Recognition of an archaeal UPF0212 protein by a nanobody

A beta-sheet surface that mixes aliphatic side chains with acids and bases poses a chemical problem: a partner must cover the nonpolar patches without stranding the charges between them. UPF0212 protein ENP88_05795, from Archaeoglobi, presents such a surface beside a loop containing cysteine and proline. The binder is a nanobody, numbered sequentially along its chain, as is the target. All structures and binding outcomes here are computed, not measured.

Target sequence: MPDYIVAVQVGWIVKKVKSVEDAIRIAIAEAGKKLSPDLSFVRINVGTLDCPKCGSTFKSAFLVSKTALVGLVLEMKVFNAQSKEHAERIAKREIGKRMPNIAIEVLDVKEI

Starting nanobody: EVQLVESGGGLVQAGGSLRLSCVASGIGKILLSMAWYRQPPGNERDWVATITHRGTNYADSVKGRFTVSRDNAKNTLYLQMNSLEPEDTATYYCWDSIKKIWGQGTLVTVSS

Predicted starting complex, target first:
Amino acid sequence: MPDYIVAVQVGWIVKKVKSVEDAIRIAIAEAGKKLSPDLSFVRINVGTLDCPKCGSTFKSAFLVSKTALVGLVLEMKVFNAQSKEHAERIAKREIGKRMPNIAIEVLDVKEI
Amino acid sequence: EVQLVESGGGLVQAGGSLRLSCVASGIGKILLSMAWYRQPPGNERDWVATITHRGTNYADSVKGRFTVSRDNAKNTLYLQMNSLEPEDTATYYCWDSIKKIWGQGTLVTVSS
């Protein structure tokens, strides 16, 4: 059975922050803690929240009244899955277990 | 890590066409939010086109003439350039907005 890499996006809320830079750093750290220890191999990247019509700017976070929404992209390797669809279900289930009440959007799945 | 390499640039007469490629290499690569930029001689780097899982967008100066696409199985981003004009002369760069990586660039020269 082949291995897959599944990329998902989550929107991470960070409260009581004064800057986008701090919000991003905190979001990465908090997401990492939620994935530890069993999913420590999942790679966390900063995603994009901009609409394509807004041109070249890729914003990874929005800050309003000391609360930020940070876009994170999680890349998870899924070993020995039966199909792309099976790999997606595994990734959503395992990440969802560690991140309750957070919507998870699958961005792509690639056989490796 | 991930590396981006552009190719397909060259000398072309006005009205002609070129297709640029940007190949992503490295372990665990997956193309998600990608863009093309260009830098005319002696000028700043300008946004050309963006492709994400949500769609594509283009700078007004290239809309209708350029098409961005990707082949995730080949880890390749494309820019199809039609009806080329001398003002399209520039070094073209691909950009991965999630991993924050630039390619090395490929030169396009459009002669009258």

Mutations are always in the binder, and each mutant is made from the running best and compared with it.

Were the binder to take on Thr52His in CDR2, the predicted result would be a loss of binding. The threonine has no lasting hold on the target, and the mutant cannot be placed reliably, so contacts do not explain the loss.

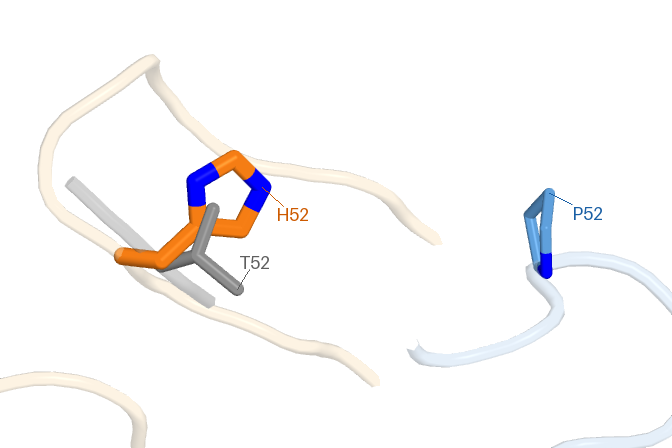
Thr52His near target Pro52, with the old side chain in gray, the new one in orange and the target in blue. Here and below, any dashes link polar atoms that lie close in one sampled model; the description keeps to bonds found in a majority of the models.

The computed call on Thr50Lys, Arg54Gln and Lys100His together is unfavorable. Originally Thr50 rests on target Phe58, Arg54 pairs with target Glu105, and Lys100 only grazes target Ser60. Glutamine cannot keep a salt bridge, but the mutant's placement is uncertain and no mutation can be singled out.

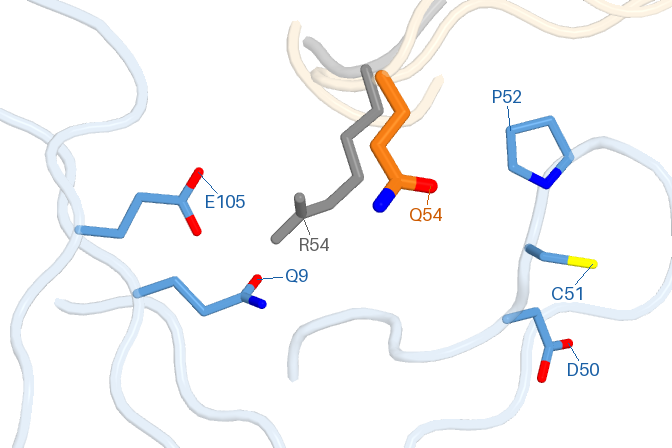
Arg54Gln, overlaid on the earlier design's pose, with target Gln9, Asp50 and Glu105.

With Arg54Tyr and Lys99Arg, the binder appears in the model to bind less tightly. Tyrosine removes the charge facing target Glu105, while arginine keeps that of Lys99 in CDR3, which pairs with target Glu75 but lies near target Arg43. No dependable structure emerges to separate the effects.

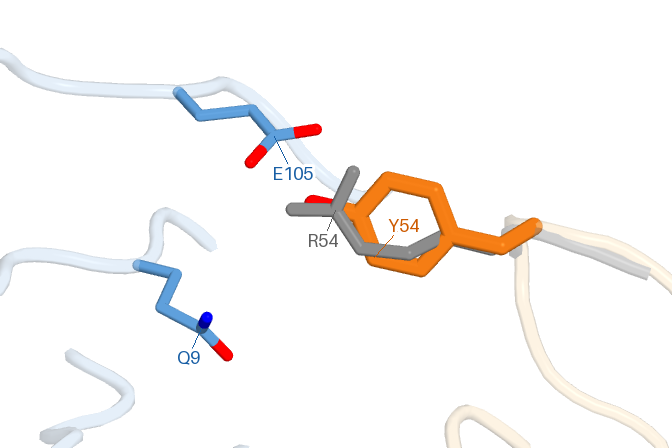
Arg54Tyr, overlaid on the earlier design's pose, with target Gln9 and Glu105.

The interaction made by the Ile30Arg mutant is predicted to lose strength. This CDR1 isoleucine lies against target Asp108 and Lys110. Arginine might pair with the acid, but would also bring its charge close to the lysine. A compact nonpolar group may fit better, although the mutant's geometry is unresolved.

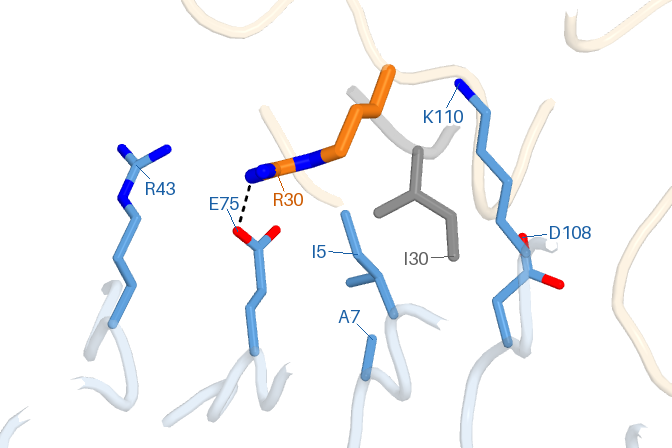
Ile30Arg among target Ile5, Glu75, Asp108 and Lys110.

Introducing Asn57Pro would, by prediction, weaken binding. The CDR2 asparagine hydrogen-bonds to the backbone of target Pro52. Proline has no donor and restricts the binder's own backbone; either could matter, but the model gives no trustworthy complex.

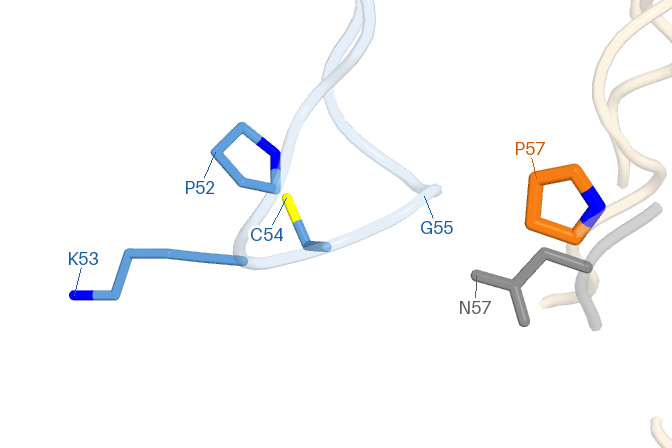
Asn57Pro beside the target loop from Pro52 to Gly55.

For Gly28Leu, Ser33Gly and Ser97Tyr in combination, the modelled verdict is unfavorable. Gly28 merely brushes target Ile5 and Glu75, Ser33 hydrogen-bonds to target Thr48, and Ser97 meets target Phe58. The mutant trades a hydroxyl at 33 for bulk elsewhere, and its uncertain placement leaves the cause open.

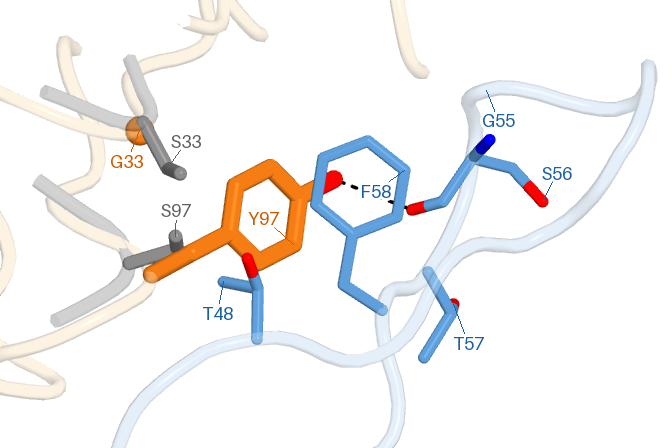
Ser97Tyr and Ser33Gly with target Thr48, Thr57 and Phe58.

With Ile30Tyr and His53Phe, the binder is expected to hold the target less tightly. A broad ring replaces the isoleucine against target Asp108 and Lys110. In CDR2, phenylalanine could keep the histidine's packing on target Leu107, but not its hydrogen bond to target Glu105. Without a reliable structure, either mutation may be responsible.

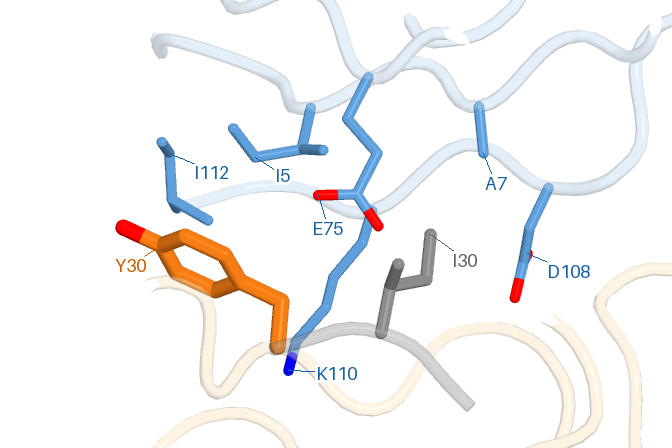
Ile30Tyr among target Ile5, Asp108, Lys110 and Ile112.

The interaction made by the mutant carrying Gly28Tyr and His53Trp gains predicted strength. Trp53 gives up the hydrogen bond to target Glu105 but still covers target Leu107, a natural partner for a large ring. Tyr28 finds no stable partner, yet its neighbors Lys29 and Ile30 now reach target Ile5, and Lys29 makes a backbone hydrogen bond with target Lys110. Binder Ala35 and Thr50 leave target Phe58, and binder Glu1 loses its salt bridge to target Arg43. The binder seems to settle differently, and the pair is carried forward with shared credit.

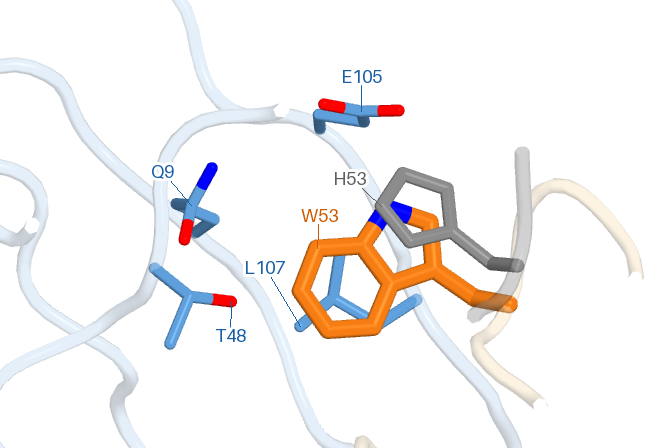
His53Trp with target Gln9, Thr48, Glu105 and Leu107.

Were the binder to adopt Ile27Phe, Ser33Gly and Thr50Arg, the computed result would be weaker binding. Ile27 makes a backbone hydrogen bond with target Arg43, which Phe27 only skims. Arg50 reaches target Phe58, and position 33 is idle before and after. Binder Arg70 also loses a salt bridge to target Asp108. The new packing apparently fails to repay the losses.

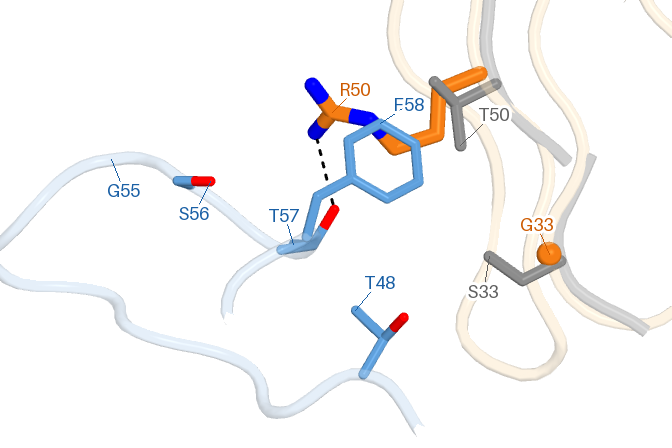
Thr50Arg and Ser33Gly with target Thr48, Gly55 and Phe58.

The predicted call on Ile30Phe, Ser33Asp and Ile98Val is strongly unfavorable. Ile30 now fits among target Ile5, Asp108 and Lys110, and Ile98 lies on target Asn45 and Val73. Enlarging one and shortening the other may spoil the fit, and Asp33 adds a charge where serine had no partner. The mutant has no credible placement to test these ideas.

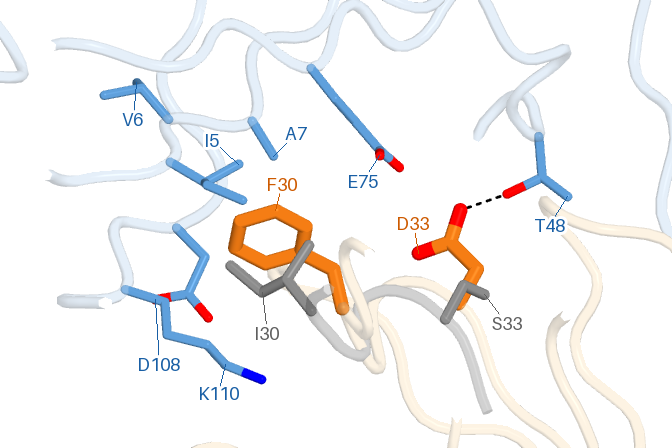
Ile30Phe and Ser33Asp with target Ile5, Thr48, Asp108 and Lys110.

With Lys29Thr, Thr52His and Asn57Tyr, the modelled binder appears to bind far more tightly. Thr29 leaves target Ile5 but keeps the backbone bond to target Lys110. His52, replacing an idle threonine, hydrogen-bonds to target Thr48 and rests on target Phe58. Tyr57 lays its ring on target Cys51 and Lys53, where asparagine had only skimmed the loop. Binder Ile30 also reaches target Val109, though the Arg70 salt bridge goes. The trio becomes the running best. Thr52His alone was unfavorable in the starting design, so its value probably depends on its neighbors.

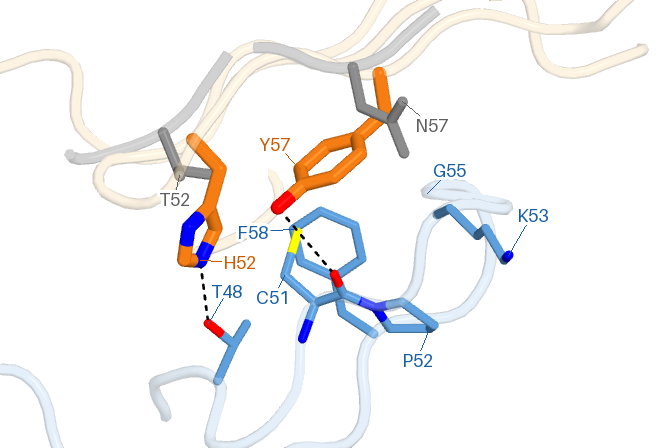
Asn57Tyr and Thr52His with target Thr48, Cys51, Lys53 and Phe58.

The interaction made by the Lys100Asp mutant is computed to gain strength. Neither side chain at this CDR3 position engages the target steadily, so the effect is presumably indirect, perhaps through charge or loop shape. Binder Ser33 regains its hydrogen bond to target Thr48, His52 adds one to that residue's backbone, and Trp53 reaches target Val73. Some packing on target Leu107, Ser56 and Phe58 is lost. Asp100 is kept.

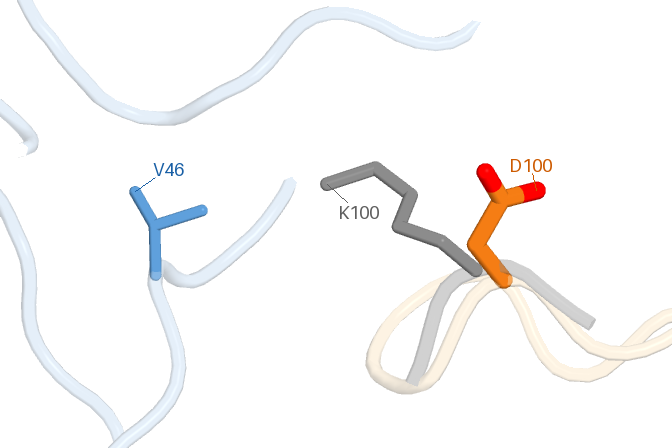
Lys100Asp near target Val46.

Making the Tyr57His mutation would leave predicted binding about the same. The tyrosine now lies on target Asp50 and Pro52; histidine keeps the proline contact, while binder Arg54 recovers its salt bridge to target Glu105. A smaller ring seems sufficient, but the running best retains tyrosine.

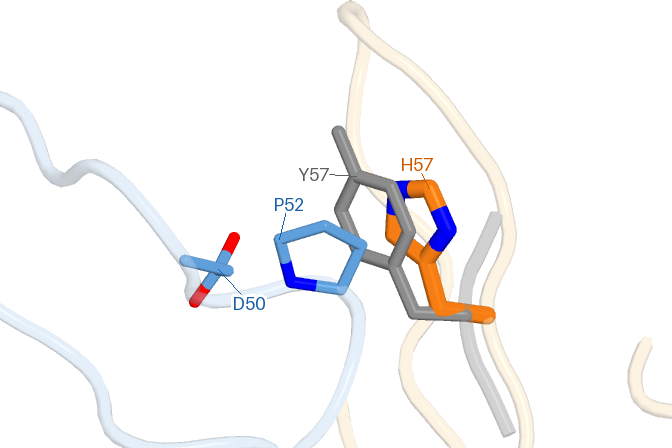
Tyr57His with target Asp50 and Pro52.

For Trp53Ser, the computed call is unfavorable. The indole spans target Val73 and Leu107, and serine holds neither. Hydrogen bonds from the binder's Ser33 and His52 side chains to target Thr48 also vanish, which suggests that the large ring both covers a nonpolar patch and steadies its neighbors.

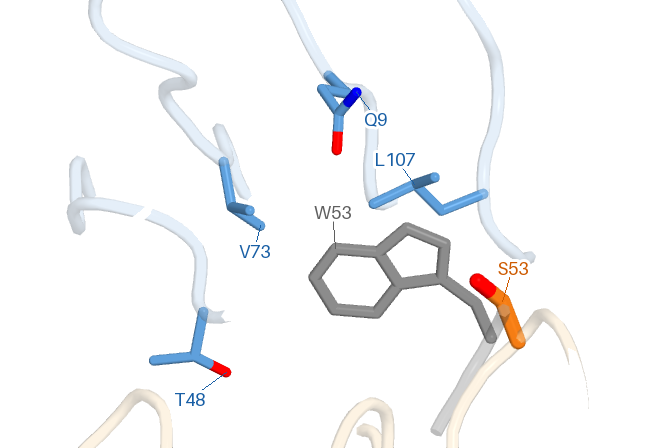
Trp53Ser with target Thr48, Val73 and Leu107.

With Arg54His, the binder is predicted to bind about as tightly. In the running best, arginine lies against target Leu49 and no longer pairs with target Glu105. Histidine hardly reaches the leucine, so this contact seems to contribute little. Arginine stays.

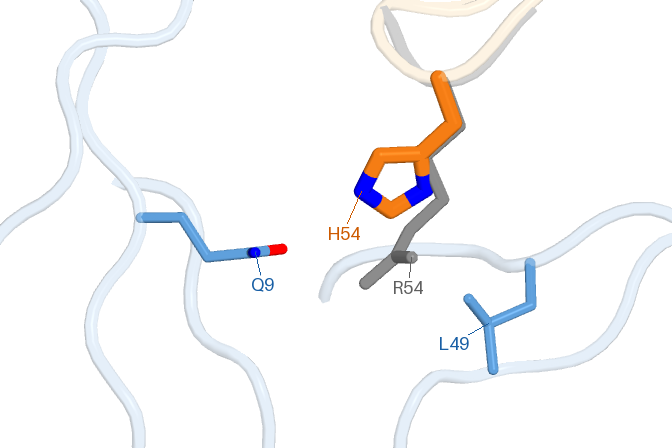
Arg54His with target Gln9 and Leu49.

The interaction made by the Ser33Gly mutant roughly keeps its modelled strength. The hydrogen bond to target Thr48 disappears and nothing else shifts, perhaps because binder His52 still serves that threonine. The hydroxyl looks dispensable here, though the running best keeps it.

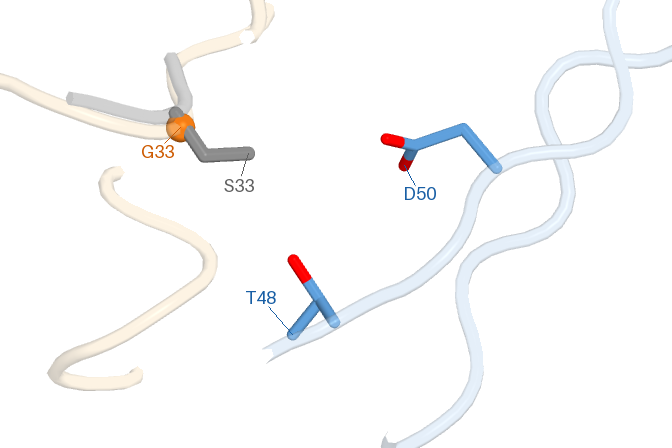
Ser33Gly with target Thr48 and Asp50.

Were the binder to take on Ser97Thr, little change in binding would be expected. The serine only brushes target Thr48 and Thr57, whereas threonine hydrogen-bonds to the first and packs against the second. The side chains of binder Ser33 and His52 meanwhile lose their bonds to Thr48, so the target seems simply to exchange partners. The mutation is not kept.

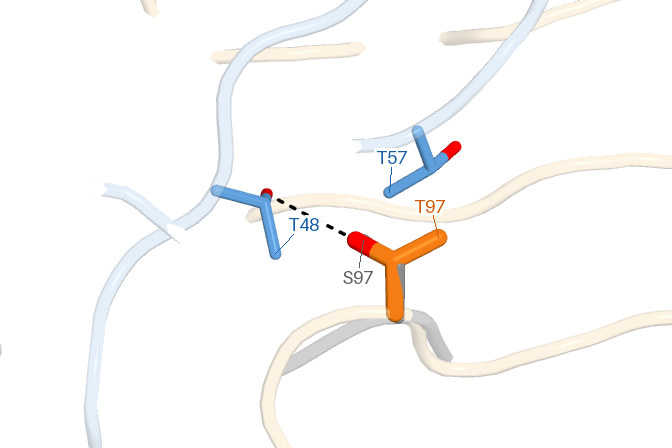
Ser97Thr with target Thr48 and Thr57.

The modelled verdict on His52Phe with Tyr57Glu is strongly unfavorable. Phe52 lies on target Cys51 and Pro52, but cannot hydrogen-bond to target Thr48, which also loses binder Ser33. Glu57 touches target Pro52 and Gly55, putting an acid where a ring had rested on target Asp50. Lost polar bonds and charge repulsion are both plausible causes, and this mutant cannot separate them.

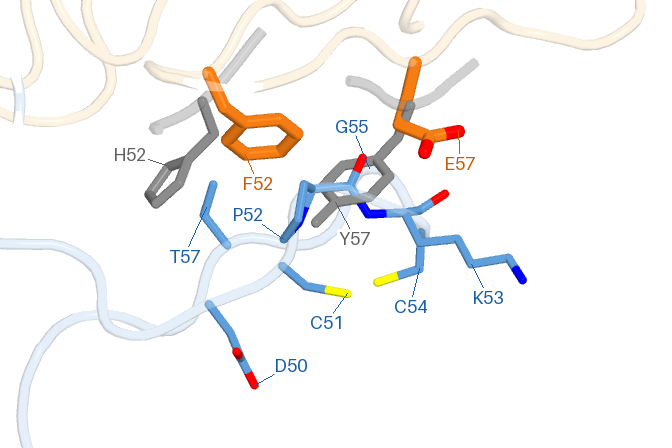
Tyr57Glu and His52Phe with target Asp50, Cys51, Pro52 and Gly55.

With Thr29Asp, Tyr58Arg and Trp95Tyr, the binder appears by computation to bind less tightly. Asp29 keeps the backbone bond to target Lys110 and pairs with target Arg43, but sits close to the like charge of target Glu75. Position 58 only grazes target Pro52 either way, and Tyr95 loses the tryptophan's packing on target Thr57. Binder Tyr28 also leaves target Lys77. The new salt bridge apparently does not offset these costs.

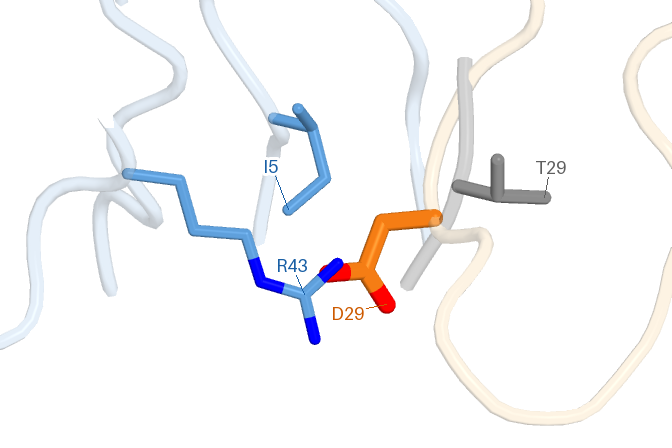
Thr29Asp with target Ile5 and Arg43.

The best design overall carries Gly28Tyr, Lys29Thr, Thr52His, His53Trp, Asn57Tyr and Lys100Asp. It is predicted to bind far better than the starting nanobody, and its interface is modelled with confidence.

Final nanobody: EVQLVESGGGLVQAGGSLRLSCVASGIYTILLSMAWYRQPPGNERDWVATIHWRGTYYADSVKGRFTVSRDNAKNTLYLQMNSLEPEDTATYYCWDSIKDIWGQGTLVTVSS

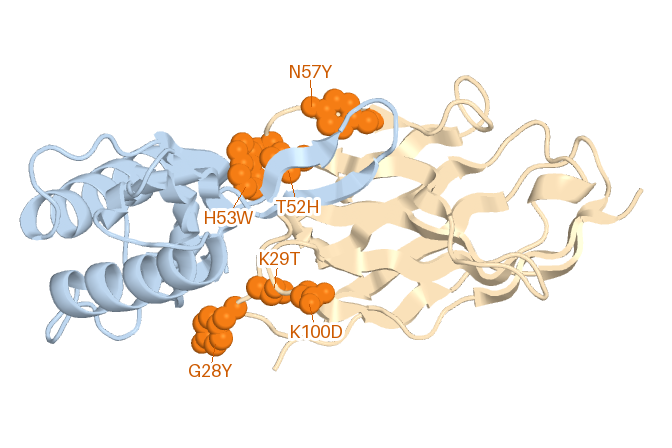
The final complex, with the target in pale blue, the binder in pale orange and the side chains that differ from the start as orange spheres.

Against this target, the predictions favor nonpolar cover of the sheet, flanked by hydrogen bonds. Binder position 30 suits a branched aliphatic side chain among target Ile5, Glu75 and Asp108 to Lys110, with the backbone at 29 also holding Lys110. Position 53 suits tryptophan over target Val73 and Leu107. Once these surroundings are in place, they favor histidine at 52, hydrogen-bonding to target Thr48, and a ring at 57, tyrosine or histidine, against target Pro52. Aspartate is preferred to lysine at 100, despite making no lasting contact. Binder Trp95, Ile98 and Lys99 complete the interface on target Thr57, Asn45 and Glu75 respectively, though none is tested alone.

Glycine at 33, histidine at 54 and threonine at 97 are tolerated. The predictions disfavor serine at 53 and, in the starting design, arginine at 30 and proline at 57. Less certainly, since these occur only in combinations, they warn against aromatic rings at 30, a purely nonpolar ring at 52, and acids at 29 or 57 near the target's own carboxylates.